# Editing a minibinder against Shewanella YggL

A tryptophan sits at one side of a binding site that continues across a β-strand to a helix bearing both acidic and hydrophobic side chains. The site belongs to the 50S ribosome-binding protein YggL from Shewanella, and the binder is a 94-residue miniprotein. Nothing here has been assayed: the structures and all effects on binding are model predictions.

Target sequence: MKLDKVTTKKRRLRKKLFLGEFQQLGMRIHCQLSCRDLDLVEQLLNDLIDMMHEYKLLICVDAGTDELNALIWPGSSYSSISDTDKQLVLNWLEQRPEVNELNDLGTLDVHHDHF

Starting binder: QNNEIFEFTVEDDDGGVIKVTVMPEDEDDEDDPSPRFFAIIFSADLSIEKQKELLKELIDQVKEELENAEGKMAEMFERLLRLLERSLELAEQQ

Computed backbone of the complex, before any changes:
């Protein structure tokens, strides 16, 4: 993890490439779901979209009836996920009756790492 | 039996992308849970204005496919459409 200020990369290039001070980190999440059908999965996703909008978060989500994977990061340009946002997301998911075994898988560079 | 994955992708010239994958339910898999319903992937570089533009295009594509769909596939596209229209509605409130 190297901050390469010596590389003579201009601030404009670091901004375009999301490097250094422009790096954006998201949170990775996995949980098991106990949804009997896709109606319940759809309702969970609908509510999750509403929650993301309320807290100005973006999401990449992959879900079925038995599990959900997500990457969540701030909608603000060049911002990384905060501890406050992490707790809001984890608390919201943990309170859902269909959500089990919720796991915070740590942070990930949303531009350069693979989800 | 045709367990094809439907994929919708919209993108602009600057690398903004919305990608949605839909898998039909597997009627023959009695012991496993259904496969994933869908994945929704937004590019992190998608501006609000581009998000609205690409969502509108994606919604039009899904509506077109829905006109030709039947049974479970039509139901899956209807669910997808509801989620996309909610996302667009929220983006327009920005």
């Amino acid at each position: 993890m190297k901050l390469d200020k010596v590389t003579t990369k201009k601030r404009r290039l670091r901004k375009k490439l999301f490097l250094g001070e422009f790096q954006q980190l998201g949170m990775r999440i996995h949980c098991q779901l106990s949804c009997r059908d896709l109606d319940l999965v759809e309702q969970l996703l609908n509510d999750l979209i509403d929650m993301m909008h309320e807290y100005k978060l973006l999401i990449c989500v992959d879900a079925g009836t038995d599990e959900l994977n997500a990457l969540i990061w701030p909608g603000s340009s060049y911002s990384s996920i905060s501890d406050t946002d992490k707790q809001l997301v984890l608390n919201w998911l943990e309170q859902r009756p269909e959500v089990n075994e919720l796991n915070d898988l740590g942070t990930l560079d949303v531009h350069h790492d693979h989800f | 039996q045709n367990n094809e994955i439907f994929e919708f992708t919209v993108e602009d010239d600057d690398g903004g992308v919305i990608k949605v994958t839909v898998m039909p339910e597997d009627e023959d898999d009695e012991d496993d849970p259904s496969p994933r319903f869908f994945a929704i992937i937004f590019s992190a570089d998608l501006s609000i204005e581009k998000q609205k533009e690409l969502l509108k295009e994606l919604i039009d594509q899904v509506k077109e496919e829905l006109e030709n769909a039947e049974g479970k596939m039509a139901e899956m596209f209807e669910r997808l459409l509801r989620l996309l229209e909610r996302s667009l509605e929220l983006a327009e409130q920005q």

Initially, the binder's third strand pairs with the target backbone at Val61 and Ala63, and binder Ala44 rests on the tryptophan, Trp73. The binder's second helix lies along the target helix spanning Leu38 to His53. Each candidate is made from, and compared with, the best design so far, called the reference. All edits refer to the binder.

## Arg36Lys/Arg79Tyr/Gln94Thr

Arg36Lys/Arg79Tyr/Gln94Thr is predicted to be severely damaging. In the reference, Arg36 forms salt bridges with target Asp62 and Glu67, Arg79 does so with Asp39 and Glu42, and Gln94 hydrogen-bonds to target His53. The candidate has no reliable pose. Losing a positive charge beside the acidic helix is a plausible cause, though the edits cannot be separated.

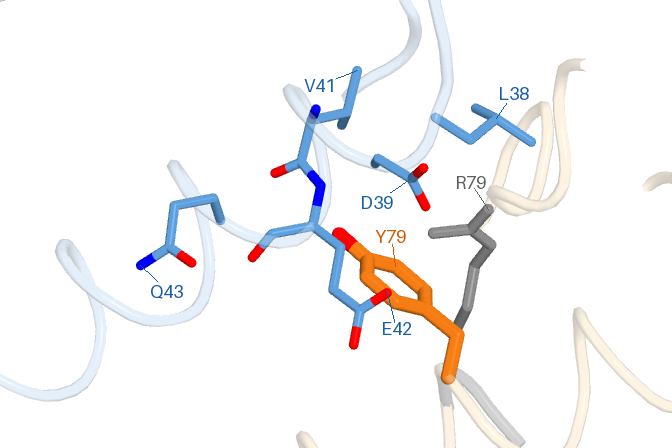
Arg79Tyr laid onto the reference pose near target Leu38, Asp39 and Glu42, with the old side chain gray, the new one orange and target residues blue. Throughout, dashed lines are the polar contacts of just the one model drawn; the text goes by what most predictions agree on, which may be fewer bonds.

## Ile40Met/Arg82Ala

For Ile40Met/Arg82Ala, the predicted effect is strongly negative. Ile40 supplied a backbone hydrogen bond to target Val61, and Arg82 a salt bridge to target Glu42. Alanine cannot form that bridge, and flexible methionine may support the strand less well, but no dependable complex emerges to test either idea.

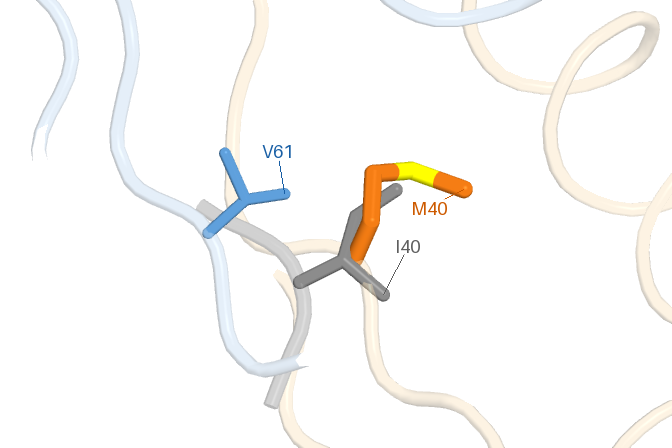
Ile40Met laid onto the reference pose beside target Val61.

## Ile40Leu/Phe42Ile/Arg86Tyr

Ile40Leu/Phe42Ile/Arg86Tyr is computed to be unfavorable, and its placement is uncertain. It alters the residue paired with target Val61, shrinks one that grazed target Ile59 and Trp73, and removes the charge facing target Asp50. Any of these could contribute.

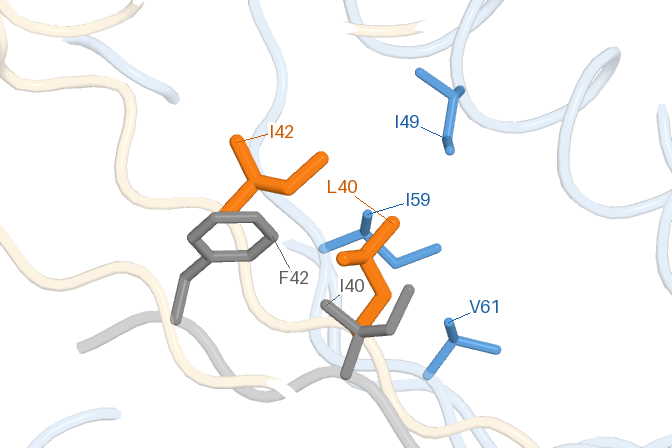
Ile40Leu and Phe42Ile with target Ile49, Ile59 and Val61.

## Asp45Gly

Asp45Gly is predicted to be advantageous and becomes the reference. The loop aspartate only brushed target His111, and glycine just brushes target Gln24 and Ser77. Such faint contacts do not explain the gain, although glycine may let the loop turn more easily. The modelled strand pairing also shifts, moving binder Arg36 mostly clear of its acidic partners.

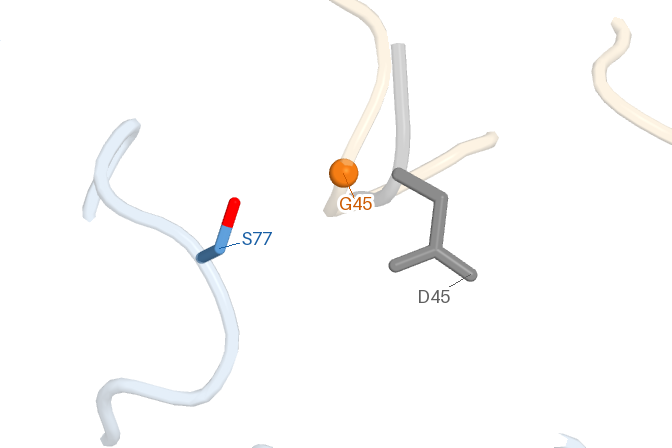
Asp45Gly near target Ser77, with the old binder laid onto the new pose.

## Arg36Gln/Gln93Asn

The predicted effect of Arg36Gln/Gln93Asn is negative. Arg36 lightly touched the target around Asp62, Asp66 and Glu67, whereas glutamine lies against target Leu38. Position 93 makes no lasting contact in either form. Even a loosely held positive charge may be useful near this acidic patch.

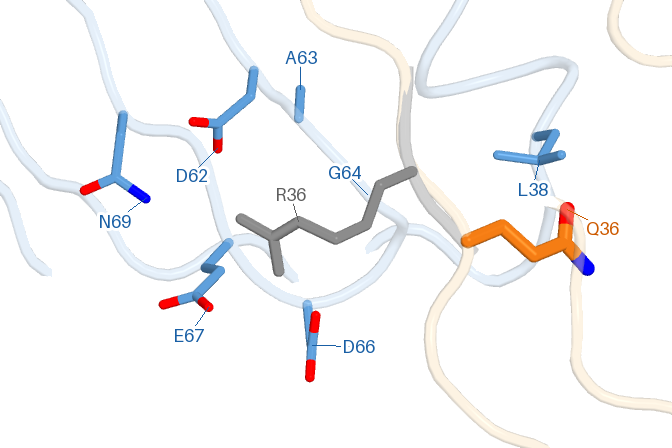
Arg36Gln with target Leu38, Asp62, Asp66 and Glu67.

## Phe37Arg/Ala39Ser

Phe37Arg/Ala39Ser is computed to be favorable, and both edits are carried forward. Phe37 lay against target Glu42 and Leu45; arginine instead forms salt bridges with target Asp62, Asp66 and Glu67. The backbone bond to target Ala63 passes from binder position 37 to Phe38. Ser39 sits against target Asp62, whereas Ala39 bonded to the Val61 backbone. Charge complementarity is an attractive explanation, but serine's share is unknown.

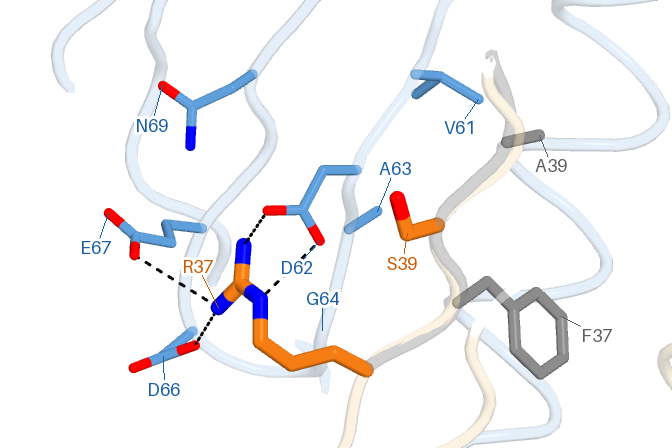
Phe37Arg and Ala39Ser with target Val61, Asp62, Ala63, Asp66 and Glu67.

## Arg86Tyr/Leu90Phe

With Arg86Tyr/Leu90Phe, the predicted effect is strongly negative. Tyr86 contacts target Asn46 and hydrogen-bonds to Asp50, but gives up the salt bridge. Leu90 covered target Ile49, Asp50 and His53, while phenylalanine retains only His53, which binder Gln94 no longer touches. The rigid rings seem to fit this helix less well than the original pair.

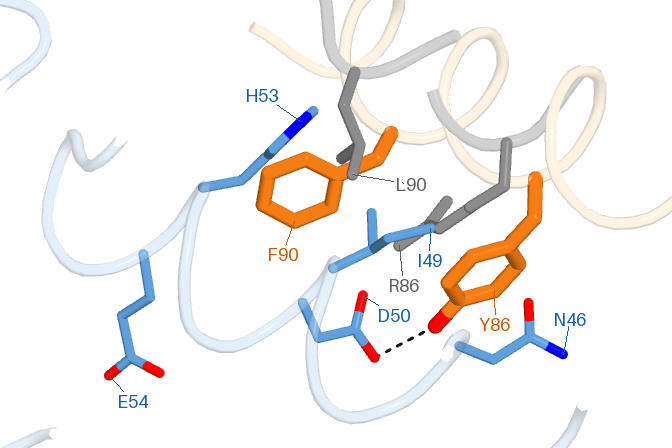
Arg86Tyr and Leu90Phe with target Asn46, Ile49, Asp50 and His53.

## Pro35Ile

Pro35Ile is computed to be unfavorable. Neither residue touches the target consistently, so contacts offer no explanation. Proline may restrain the loop leading into the binding strand.

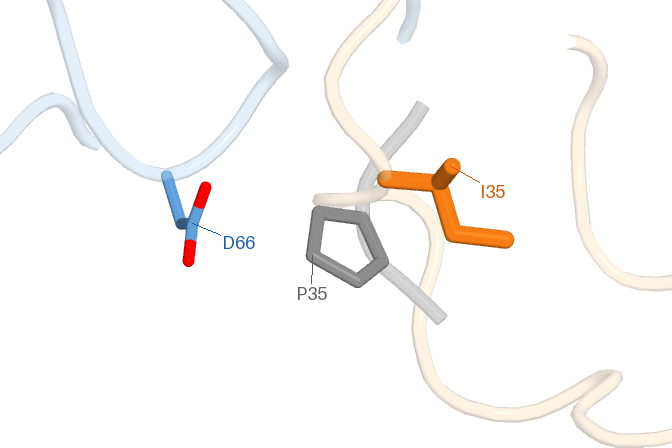
Pro35Ile near target Asp66.

## Phe38Lys/Phe42Ile/Arg79Lys

Phe38Lys/Phe42Ile/Arg79Lys is predicted to be highly damaging, leaving no trustworthy pose. Phe38 rested on target Val41 and Leu45, a hydrophobic surface where burying lysine would probably be costly. Phe42 made only glancing contacts. Lys79 preserves charge but lacks arginine's broad hydrogen-bonding group for target Asp39 and Glu42. The individual costs remain unresolved.

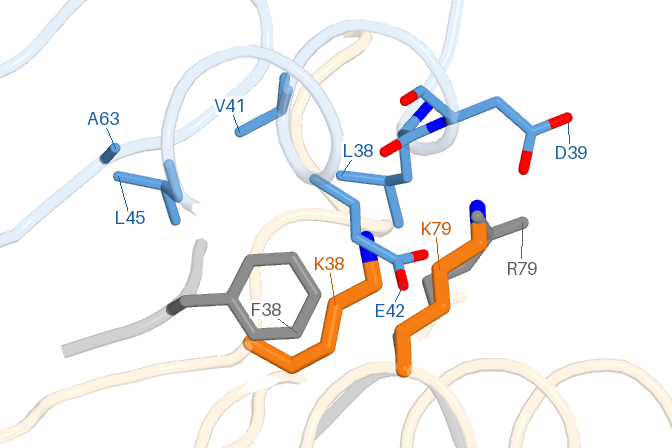
Phe38Lys and Arg79Lys laid onto the reference pose near target Asp39, Val41, Glu42 and Leu45.

## Arg37Tyr/Leu83Val

Arg37Tyr/Leu83Val is computed to be very unfavorable. Tyr37 abandons the acidic patch for target Leu38. Leu83 nestled among target Glu42, Leu45, Asn46 and Ile49, while the shorter valine scarcely reaches that helix. Both lost charge pairing and looser packing probably matter.

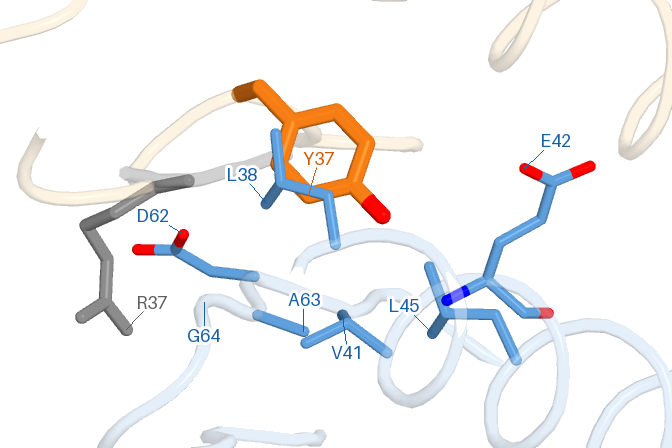
Arg37Tyr with target Leu38, Asp62 and Ala63.

## Val20Ala/Phe38Leu/Ala44Pro

The predicted effect of Val20Ala/Phe38Leu/Ala44Pro is strongly positive, making this candidate the reference. Leu38 keeps the backbone bond to target Ala63 but loses phenylalanine's packing on Val41 and Leu45. Pro44, like alanine, contacts target Trp73, Val110 and His111, and position 20 stays off the interface. Binder Glu25 also approaches the like-charged target Asp66. These contacts do not account for the gain; a stiffer loop or better internal packing might.

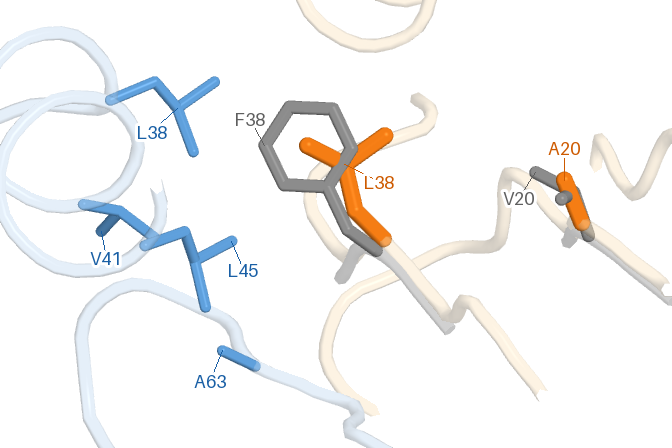
Val20Ala and Phe38Leu with target Leu38, Val41, Leu45 and Ala63.

## Ile40Leu

On its own, Ile40Leu is predicted to be severely damaging. The backbone bond to target Val61 persists, but binder Leu83 loses contact with target Ile49. Isoleucine's β-branched shape favors strands and may also help position the neighboring helix.

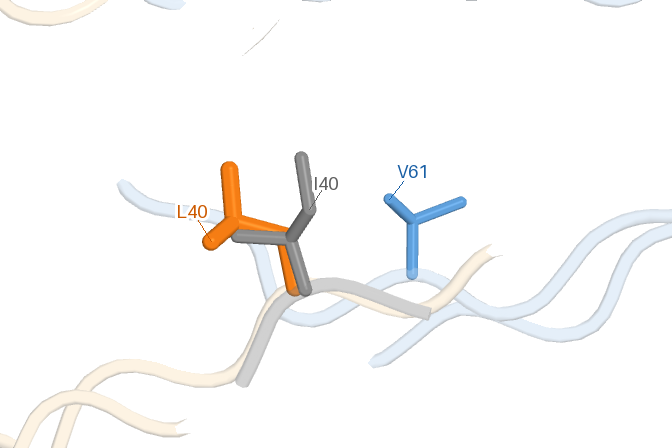
Ile40Leu beside target Val61.

## Ile40Leu/Ile41Gln

Ile40Leu/Ile41Gln is computed to be unfavorable. Leu40 still pairs with target Val61, and Gln41 takes over isoleucine's contact with target Cys60. Binder Ser39 gains a hydrogen bond to the Val61 backbone and Met76 reaches target Leu38, while Leu83 leaves target Glu42. Glutamine may partly offset the cost of leucine.

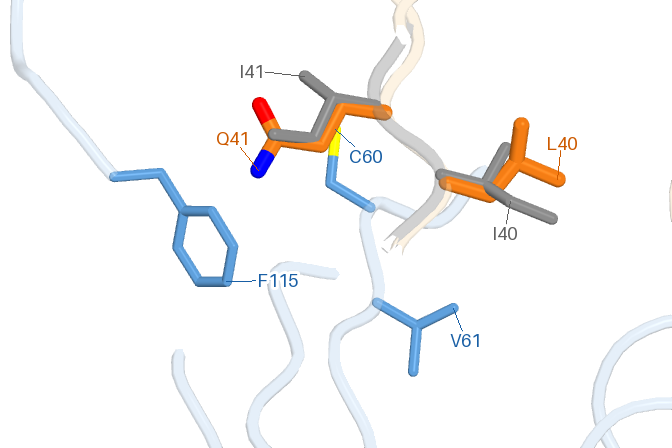
Ile40Leu and Ile41Gln with target Cys60, Val61 and Phe115.

## Ile41Gln/Glu67Lys

Ile41Gln/Glu67Lys is predicted to be tolerated, with too little change to replace the reference. Gln41 preserves the contact with target Cys60, and binder position 67 is away from the interface. The new Ser39 and Met76 contacts recur without a net benefit. Position 41 apparently accepts a polar side chain.

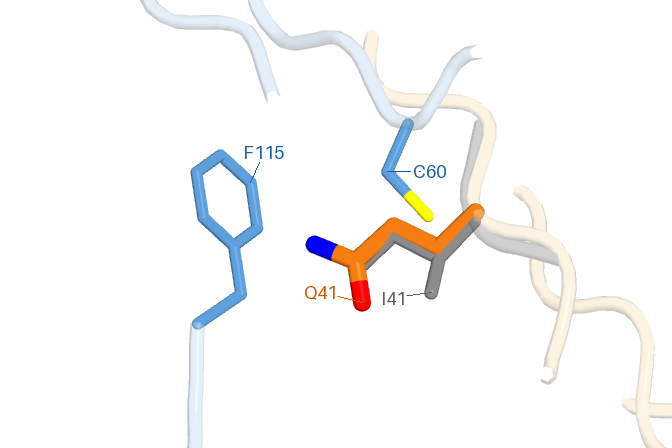
Ile41Gln with target Cys60 and Phe115.

## Ile41Gln/Leu54Phe/Glu67Lys

For Ile41Gln/Leu54Phe/Glu67Lys, the predicted effect is about neutral, and the reference stands. Gln41 again lies on target Cys60. Positions 54 and 67, in the binder's first helix, have no stable target contact before or after, consistent with their small apparent influence.

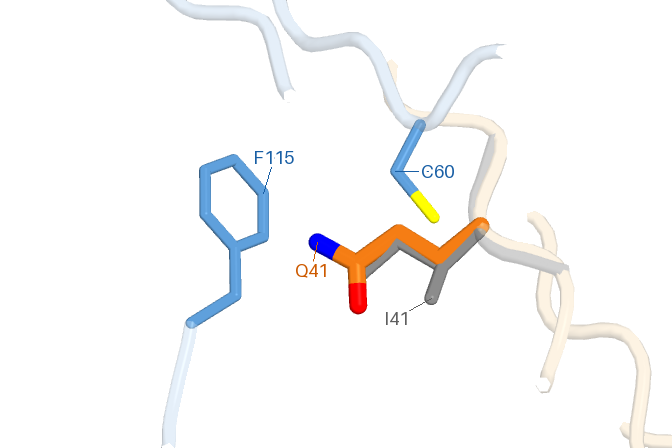
Ile41Gln beside target Cys60 and Phe115.

## Arg37Asn/Arg79Leu

Arg37Asn/Arg79Leu is computed to be highly unfavorable. Both positions lose their salt bridges: Asn37 contacts target Leu38 and the Ala63 backbone, and Leu79 merely rests on target Glu42. Binder Arg36 picks up a bridge to target Asp62, while Leu83 loses target Glu42 and Asn46. Neutral side chains appear poorly matched to these acidic surfaces.

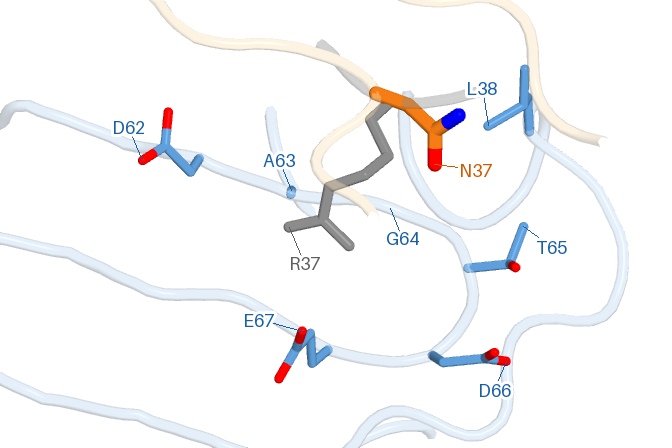
Arg37Asn with target Leu38, Asp62, Ala63, Asp66 and Glu67.

## Asp32Glu/Ile40Leu

Asp32Glu/Ile40Leu is predicted to be very damaging. Loop position 32 remains off the interface. Leu40 keeps its bond to target Val61, but binder Leu83 again loses target Ile49, and Arg37 loses target Ala63. The resemblance to Ile40Leu alone suggests that leucine is chiefly responsible.

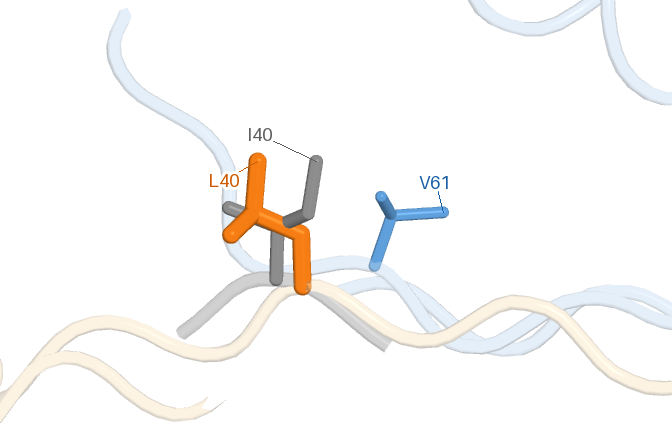
Ile40Leu next to target Val61.

## What YggL asks of a binder

The best design carries Val20Ala/Phe37Arg/Phe38Leu/Ala39Ser/Ala44Pro/Asp45Gly. It is computed to be far more favorable than the start, with a confidently modelled interface.

Final binder: QNNEIFEFTVEDDDGGVIKATVMPEDEDDEDDPSPRRLSIIFSPGLSIEKQKELLKELIDQVKEELENAEGKMAEMFERLLRLLERSLELAEQQ

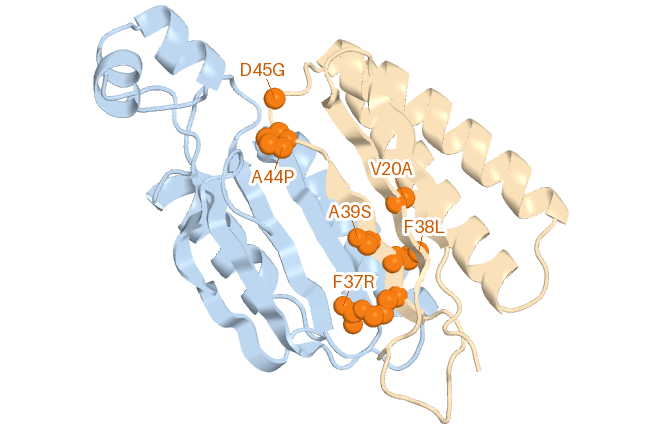
The whole final complex, with the target pale blue, the binder pale orange and side chains that differ from the start as orange spheres.

The predictions favor a binder strand that pairs with target Val61 and Ala63 through positions 40 and 38, with isoleucine at 40 and a hydrophobic residue such as leucine at 38. Position 41 accepts isoleucine or glutamine. The favored flanking loops have proline at 35, proline at 44 against target Trp73, and glycine at 45.

They also favor arginines facing the target's acids: binder 37 at Asp62, Asp66 and Glu67, 79 at Asp39 and Glu42, 82 at Glu42, and 86 at Asp50. Binder Leu83 and Leu90 supply the packing around target Ile49.

The best-isolated substitutions to avoid are leucine at 40 and isoleucine at 35. The predictions also disfavor neutralizing these arginines, placing lysine at 38, shortening Leu83 or enlarging Leu90, although that evidence comes only from combined edits.